# Nanobody design against a Balneolaceae DUF5655 domain-containing protein

Target: MGTNEEALSTAIQKLRNNLSDIARVQEWADFMGYEDPKTFGEKFHQHYNVRPHRAMVYIRLKSVARYLRDPEDYSNHHIARVHSFPGEKALNNFTNYHTGYCPTDLKTMPEEQVHALLEKLGSKIRE

Starting nanobody, numbered sequentially like the target: QVQLQESGGGLVQAGGSLRLSCAASGTSFIPEEMGWYRQAPGKERELVAGITMFGRTYYADSVKSRFTISRDNAKNTVYLQMNSLKPEDTAVYYCAAYDFFLPTEDYWGQGTQVTVSS

This is the structural model for those sequences.
């Protein structure tokens, strides 16, 4: 059976809309209709000039930051669940590892500081 | 490629209102930020208003409280409601979009003329 591969231009929104179900590059490739995650990863890299796992980290982190700062005031348990983290500890580890800040800090810091953090991360993943 | 199409410009008397629209096409996803810039004759292009991925809006001091930016994600469209217009608001208004995963070159519309007569 052949693959029903989606155009790479749809990959970003596909992940953004399915963060609760896509935790790994293999799952992202599956959602895009690729049988071989290496093929997806190579084509993704050619298209965006960014490795897919690095793109996932960036997209997930920006979404976590948005949820943390949302006026709805979502719990960290809810944020973890909708971003494919097993629990709040994993969410905490993720934010600390990639930004040096815990979820509480990301929620409360000035917006311009969050933007600077994310811009710095973006610069690193393009290298 | 992403294409931005502005509409809603025109001639209006001071104190009047206009609503600009900018529709984004050629992309399968909503850009992280969208905004409006303007350029008056003999001046540099300046930021007017923007809306971030966090849902926050920001405005140049000169238009604060008079202009309101909003977006409709289903239509991939951003709007600029311009109230209490002044002759100093006369300019070509450009829509712009930013997303980390779009090409690094600026995405700009062709512009729409807004002229405010005294």
């Amino acid at each position: 059976m052949g693959t029903n591969e989606e155009a790479l231009s749809t990959a970003i929104q596909k992940l953004r809309n399915n963060l609760s179900d896509i935790a790994r590059v293999q799952e992202w490739a599956d959602f895009m209709g690729y049988e071989d995650p290496k093929t997806f990863g190579e084509k993704f890299h050619q298209h965006y000039n960014v490795r897919p796992h690095r793109a996932m980290v960036y997209i997930r982190l920006k979404s976590v930051a948005r949820y943390l700062r949302d006026p709805e005031d979502y719990s960290n348990h809810h944020i973890a669940r909708v971003h494919s983290f097993p629990g709040e500890k994993a969410l905490n580890n993720f934010t600390n590892y990639h930004t040096g800040y815990c979820p509480t800090d990301l929620k409360t810091m000035p917006e311009e500081q969050v933007h600077a953090l994310l811009e710095k991360l973006g610069s690193k993943i393009r290298e | 490629q992403v294409q931005l199409q502005e509409s809603g410009g025109g001639l209006v008397q001071a104190g009047g209102s206009l609503r600009l629209s900018c529709a984004a096409s050629g992309t399968s996803f909503i850009p992280e930020e969208m905004g409006w810039y303007r350029q008056a004759p003999g001046k540099e292009r300046e930021l007017v208003a923007g809306i971030t991925m966090f849902g926050r809006t920001y405005y140049a001091d000169s238009v604060k409280s008079r202009f309101t930016i909003s977006r409709d994600n289903a239509k991939n469209t951003v709007y600029l409601q311009m109230n209490s217009l002044k002759p100093e608001d006369t300019a070509v208004y450009y829509c712009a979009a930013y997303d980390f995963f779009l090409p690094t070159e600026d995405y700009w519309g062709q512009g729409t003329q807004v002229t405010v007569s005294s």

All structures and binding effects here are computed, and none was measured.

## Mutant 1

What is the predicted binding consequence of E33R+M53P? Greatly reduced binding compared with the starting design. In the binder, CDR1's E33 only grazes target H115, while CDR2's M53 rests against target K62. The mutant has no reliable pose. Proline may distort the loop, but neither substitution is tested alone.

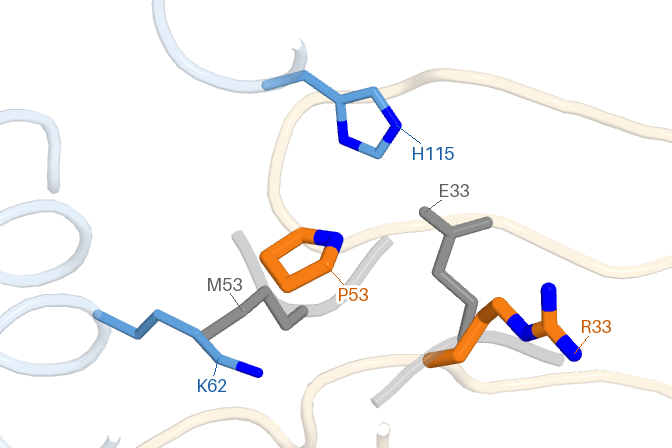
E33R+M53P near target K62 and H115, with old side chains gray, new ones orange and target residues blue. Only one of the repeated predictions is pictured each time, with dashes for its possible hydrogen bonds; a bond that most other predictions lack is treated as absent in the text.

## Mutant 2

Is F101S good or bad for predicted binding? Very bad. The CDR3 phenylalanine lies against target I12, Y48, A55, Y58 and I59, and with serine no dependable pose emerges. A small polar group probably cannot fill this hydrophobic patch.

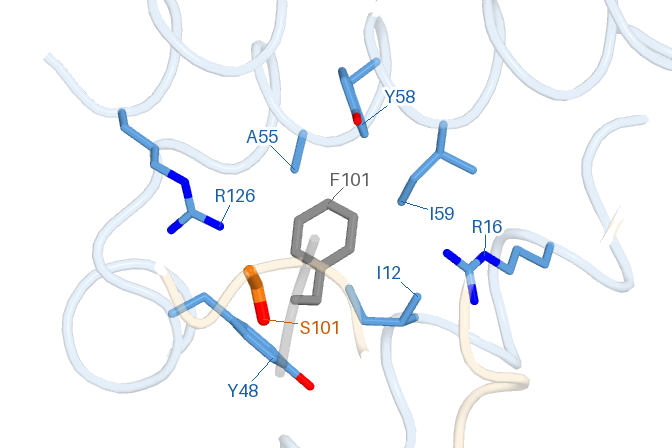
F101S laid onto the earlier pose, near target I12, Y48, A55, Y58 and I59.

## Mutant 3

What effect does I30D+F100Y have on computed affinity? Affinity increases, making this the running best. In CDR1, I30 only brushes target Q13 and R16, whereas aspartate forms salt bridges with target K62 and R66. In CDR3, the ring at 100 leaves target V50, G122 and I125 for H115, L118 and E119, hydrogen-bonding to H115. Both substitutions look useful, but the pose also shifts, so neither earns sole credit.

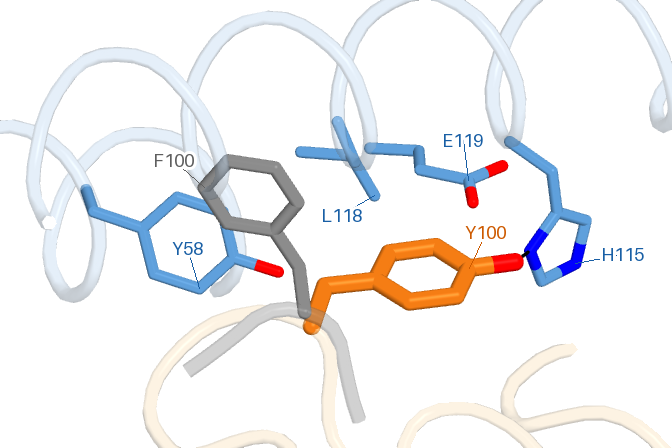
F100Y, with the old binder laid onto the new pose, near target Y58, H115, L118 and E119.

## Mutant 4

How does Y100R alter modelled recognition of the target? Recognition worsens. Arginine gains a salt bridge to target E119 but gives up tyrosine's contacts with H115 and L118. The ring's fit seems worth more than the charge pair.

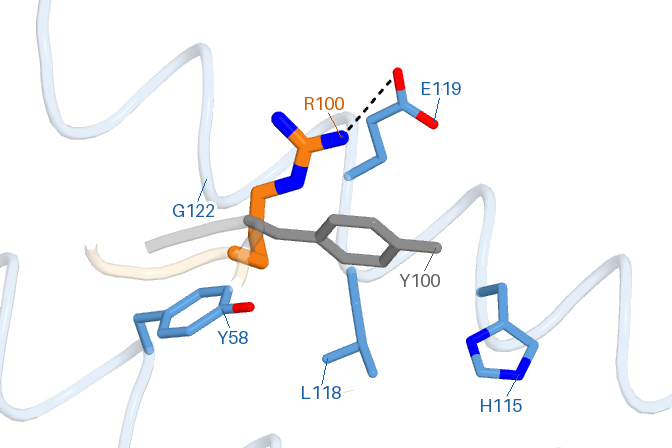
Y100R near target Y58, H115, L118, E119 and G122.

## Mutant 5

How does L102M change predicted affinity? It probably lowers it. Leucine and methionine both lean on target Y48 from CDR3, so the contacts do not explain the loss.

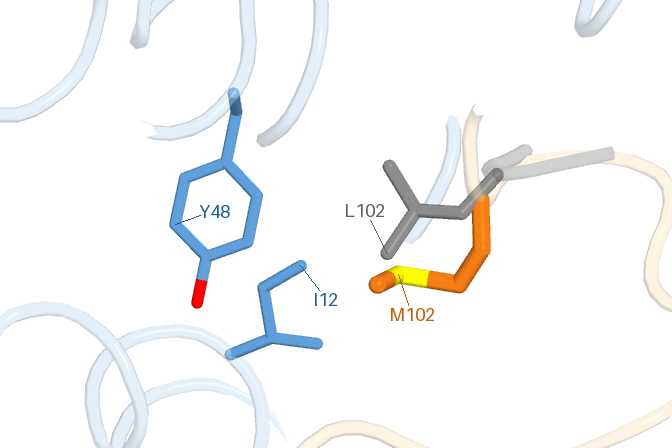
L102M near target I12 and Y48.

## Mutant 6

What does F54V mean for computed binding? Greatly reduced binding. The CDR2 ring spans target A65, R69, E111, V114 and H115, and the valine mutant cannot be placed reliably. Valine is hydrophobic too, but presumably too short to cover this surface.

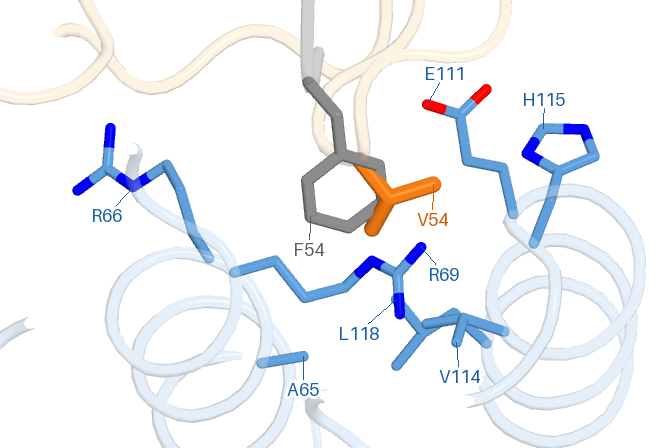
F54V near target A65, R69, E111, V114 and H115.

## Mutant 7

Is F29Y+T52N good or bad for modelled binding? Very bad. Either ring at CDR1 position 29 only skims target R16. In CDR2, asparagine keeps threonine's contact with target H115 but loses its hydrogen bond to E111. Binder S28 also loses its bond to the backbone of target S9. These losses may contribute, though the substitutions cannot be separated.

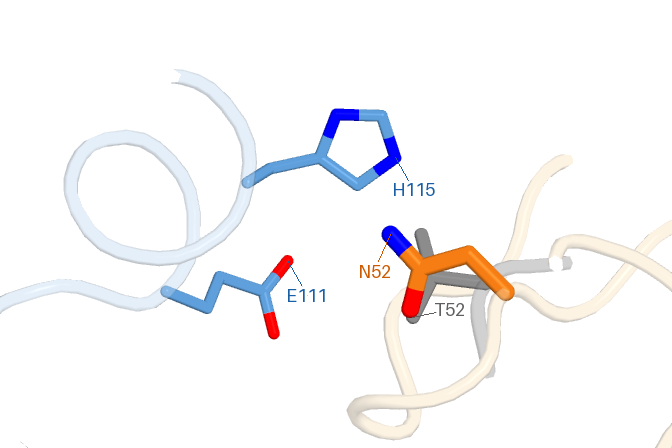
T52N near target E111 and H115.

## Mutant 8

How does predicted affinity respond to F29A+F101K? It decreases sharply. Binder F29 makes little contact, while F101 nestles among target I12, V50, A55, Y58, I59 and I125. No trustworthy pose remains. A charge in that greasy patch is the likelier cause, although F29A may contribute.

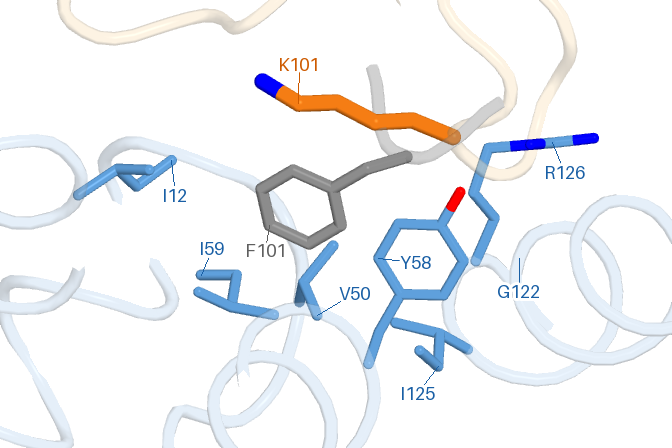
F101K laid onto the earlier pose, near target I12, V50, Y58, I59 and I125.

## Mutant 9

How does Y98R alter computed recognition? Recognition improves, and the mutant becomes the running best. In CDR3, tyrosine's hydrogen bond to target E119 gives way to a salt bridge. Unlike Y100R, this substitution pairs with E119 while keeping the ring at 100, which may explain the difference.

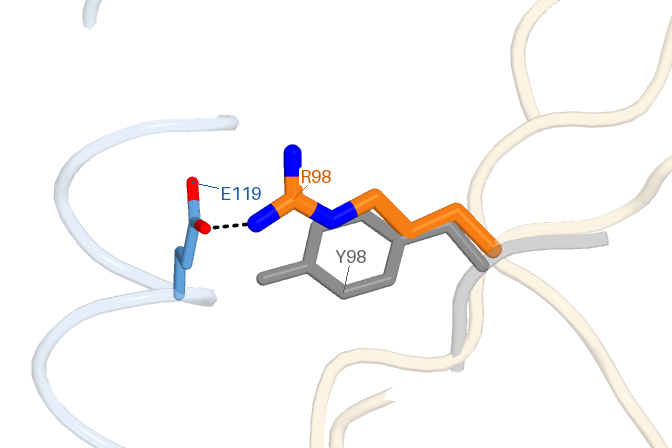
Y98R near target E119.

## Mutant 10

What does D30Y+Y100A do to predicted affinity? It probably lowers it a great deal. Tyrosine at 30 still touches target R16 and R66 but cannot keep aspartate's salt bridges. Alanine at 100 abandons target H115, L118 and E119. Either loss could matter.

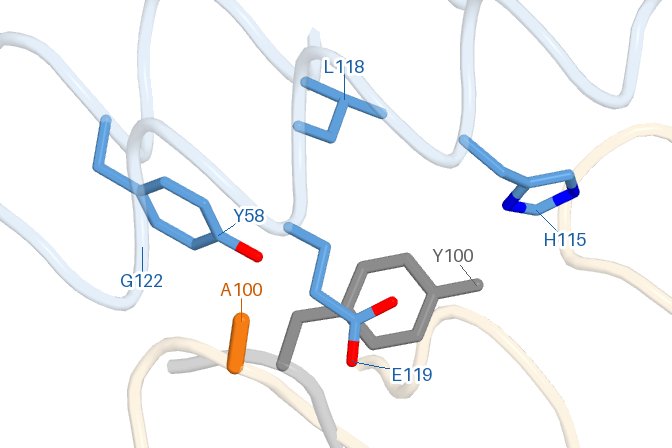
Y100A near target Y58, H115, L118 and E119.

## Mutant 11

What follows from E33Q+P103S for modelled binding? Enhanced binding, so both substitutions join the running best. Glutamine settles against target H115, which glutamate only grazed. CDR3 position 103 stays marginal to target R126, but neighbouring L102 gains a backbone hydrogen bond to it, and binder D30 adds a salt bridge to target R16. Removing proline may let the loop adjust, though each substitution's share is unknown.

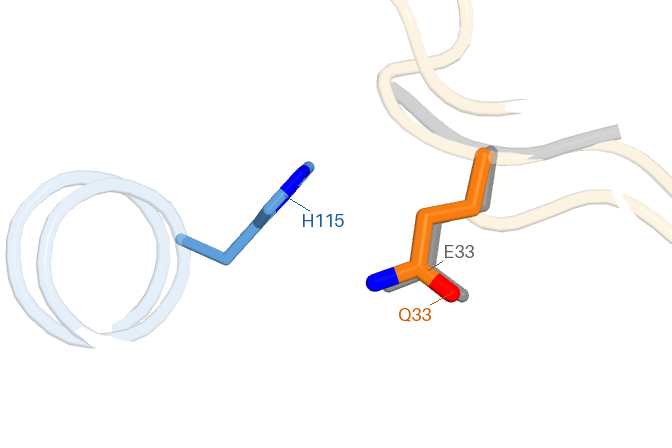
E33Q near target H115.

## Mutant 12

Is S28N+D30Q good or bad for computed binding? Bad. In CDR1, asparagine preserves serine's hydrogen bonds to target S9, R16 and Y48. Neutral glutamine, however, forfeits the salt bridges to target R16, K62 and R66, making the lost charge the likelier explanation.

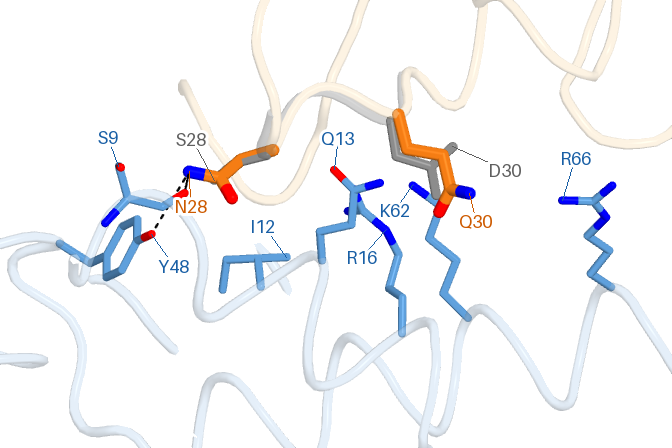
S28N+D30Q near target S9, R16, Y48, K62 and R66.

## Mutant 13

What effect does F29L+D30Y have on predicted affinity? Affinity decreases. Leucine gains contact with target Q13, but tyrosine lies against R16, K62 and R66 without pairing with their charges. Binder T27 and S28 also lose hydrogen bonds to target S9. Packing apparently does not make up for these polar contacts.

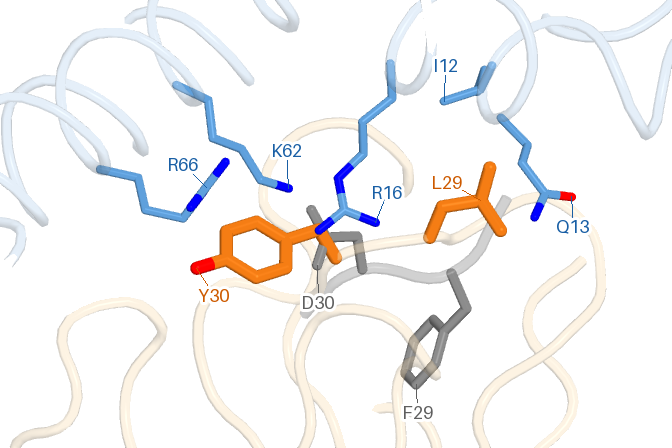
F29L+D30Y near target Q13, R16, K62 and R66.

## Mutant 14

How does M53E alter modelled recognition? Recognition worsens. Methionine lies along target K62 and R66, and glutamate forms salt bridges with both. Yet binder F54 loses touch with target A65, and binder Y100 loses its hydrogen bond to target H115. Since binder D30 already pairs with K62 and R66, another acid may add too little to offset the disturbance.

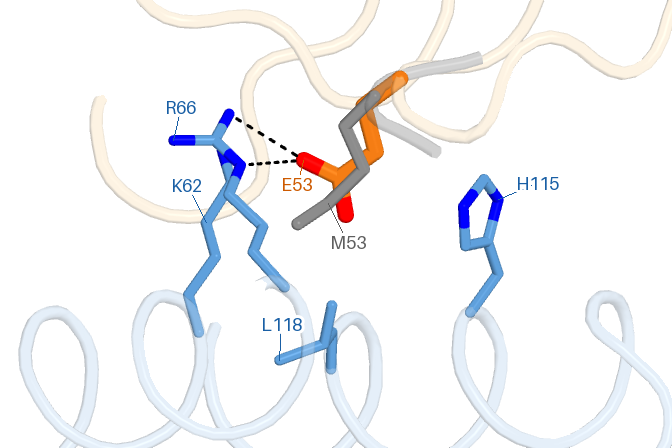
M53E near target K62, R66, H115 and L118.

## Mutant 15

How does L102I+S103I change computed affinity? It probably lowers it. Position 102 trades target Y48 and the backbone bond to R126 for contact with I12, while 103 makes no lasting contact. Binder D30 also loses its salt bridge to target R16. Adjacent β-branched residues may constrain CDR3 awkwardly.

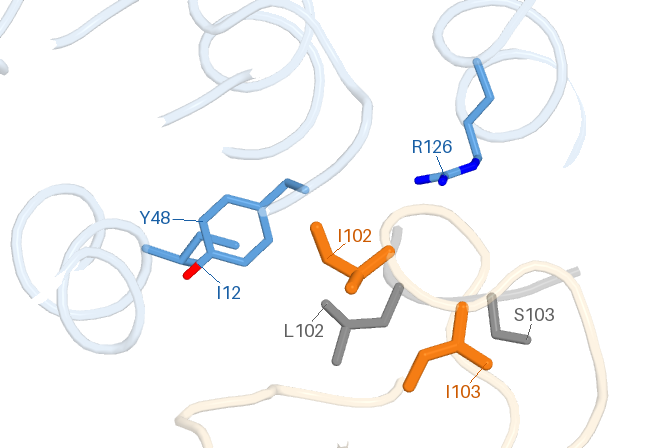
L102I+S103I near target I12, Y48 and R126.

## Mutant 16

What is the predicted binding consequence of F29W+F54N? Greatly reduced binding. Binder F29 is peripheral, whereas F54 covers target A65, R66, R69, E111, V114 and H115. The mutant finds no credible pose. Losing the ring at 54 could suffice, as F54V suggests, but tryptophan's role is untested alone.

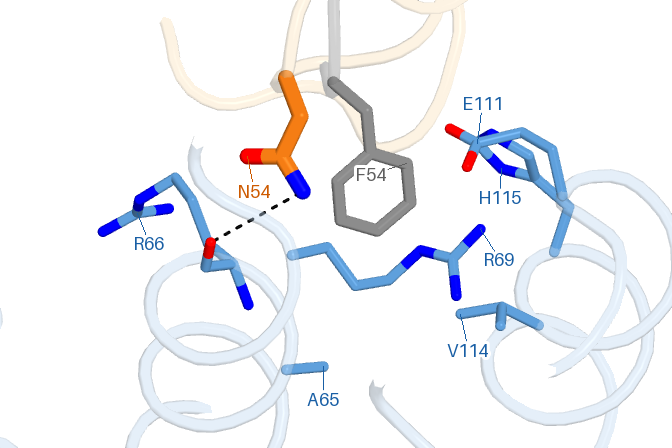
F54N near target A65, R66, R69, E111, V114 and H115.

## What this target wants from a binder

The overall best is mutant 11, carrying I30D+E33Q+Y98R+F100Y+P103S. It is predicted to bind far better than the start, with a confidently modelled interface.

Final sequence: QVQLQESGGGLVQAGGSLRLSCAASGTSFDPEQMGWYRQAPGKERELVAGITMFGRTYYADSVKSRFTISRDNAKNTVYLQMNSLKPEDTAVYYCAARDYFLSTEDYWGQGTQVTVSS

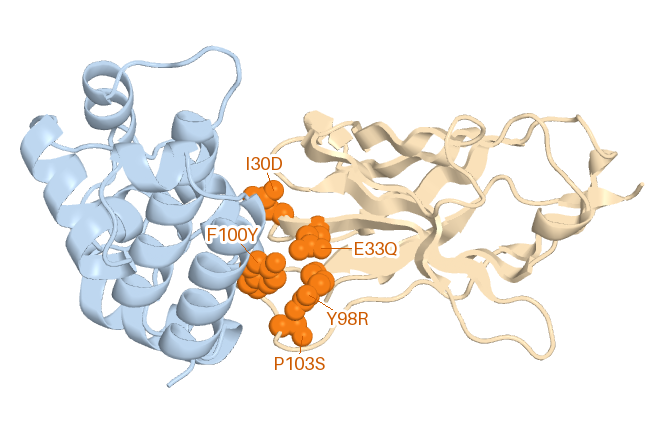
The final complex, with the target pale blue, the binder pale orange and side chains that differ from the start as orange spheres.

The predictions favor aromatic anchors on the binder: F54 against the target surface around A65 and V114, F101 in the hydrophobic patch around I12 and Y58, and Y100 against H115 and L118. Every mutant that removes one of these rings fares worse.

They also favor well-placed charges, with binder D30 facing target R16, K62 and R66, and binder R98 facing target E119. The case for D30 rests on paired substitutions, as does that for Q33 and S103.

Around these, the predictions support keeping the binder's small hydroxyl residues T27, S28 and T52 for hydrogen bonds, M53 along target K62 and R66, and L102 against target Y48. They argue against shrinking the anchors, neutralising position 30, or trading established packing for a salt bridge, as Y100R and M53E do.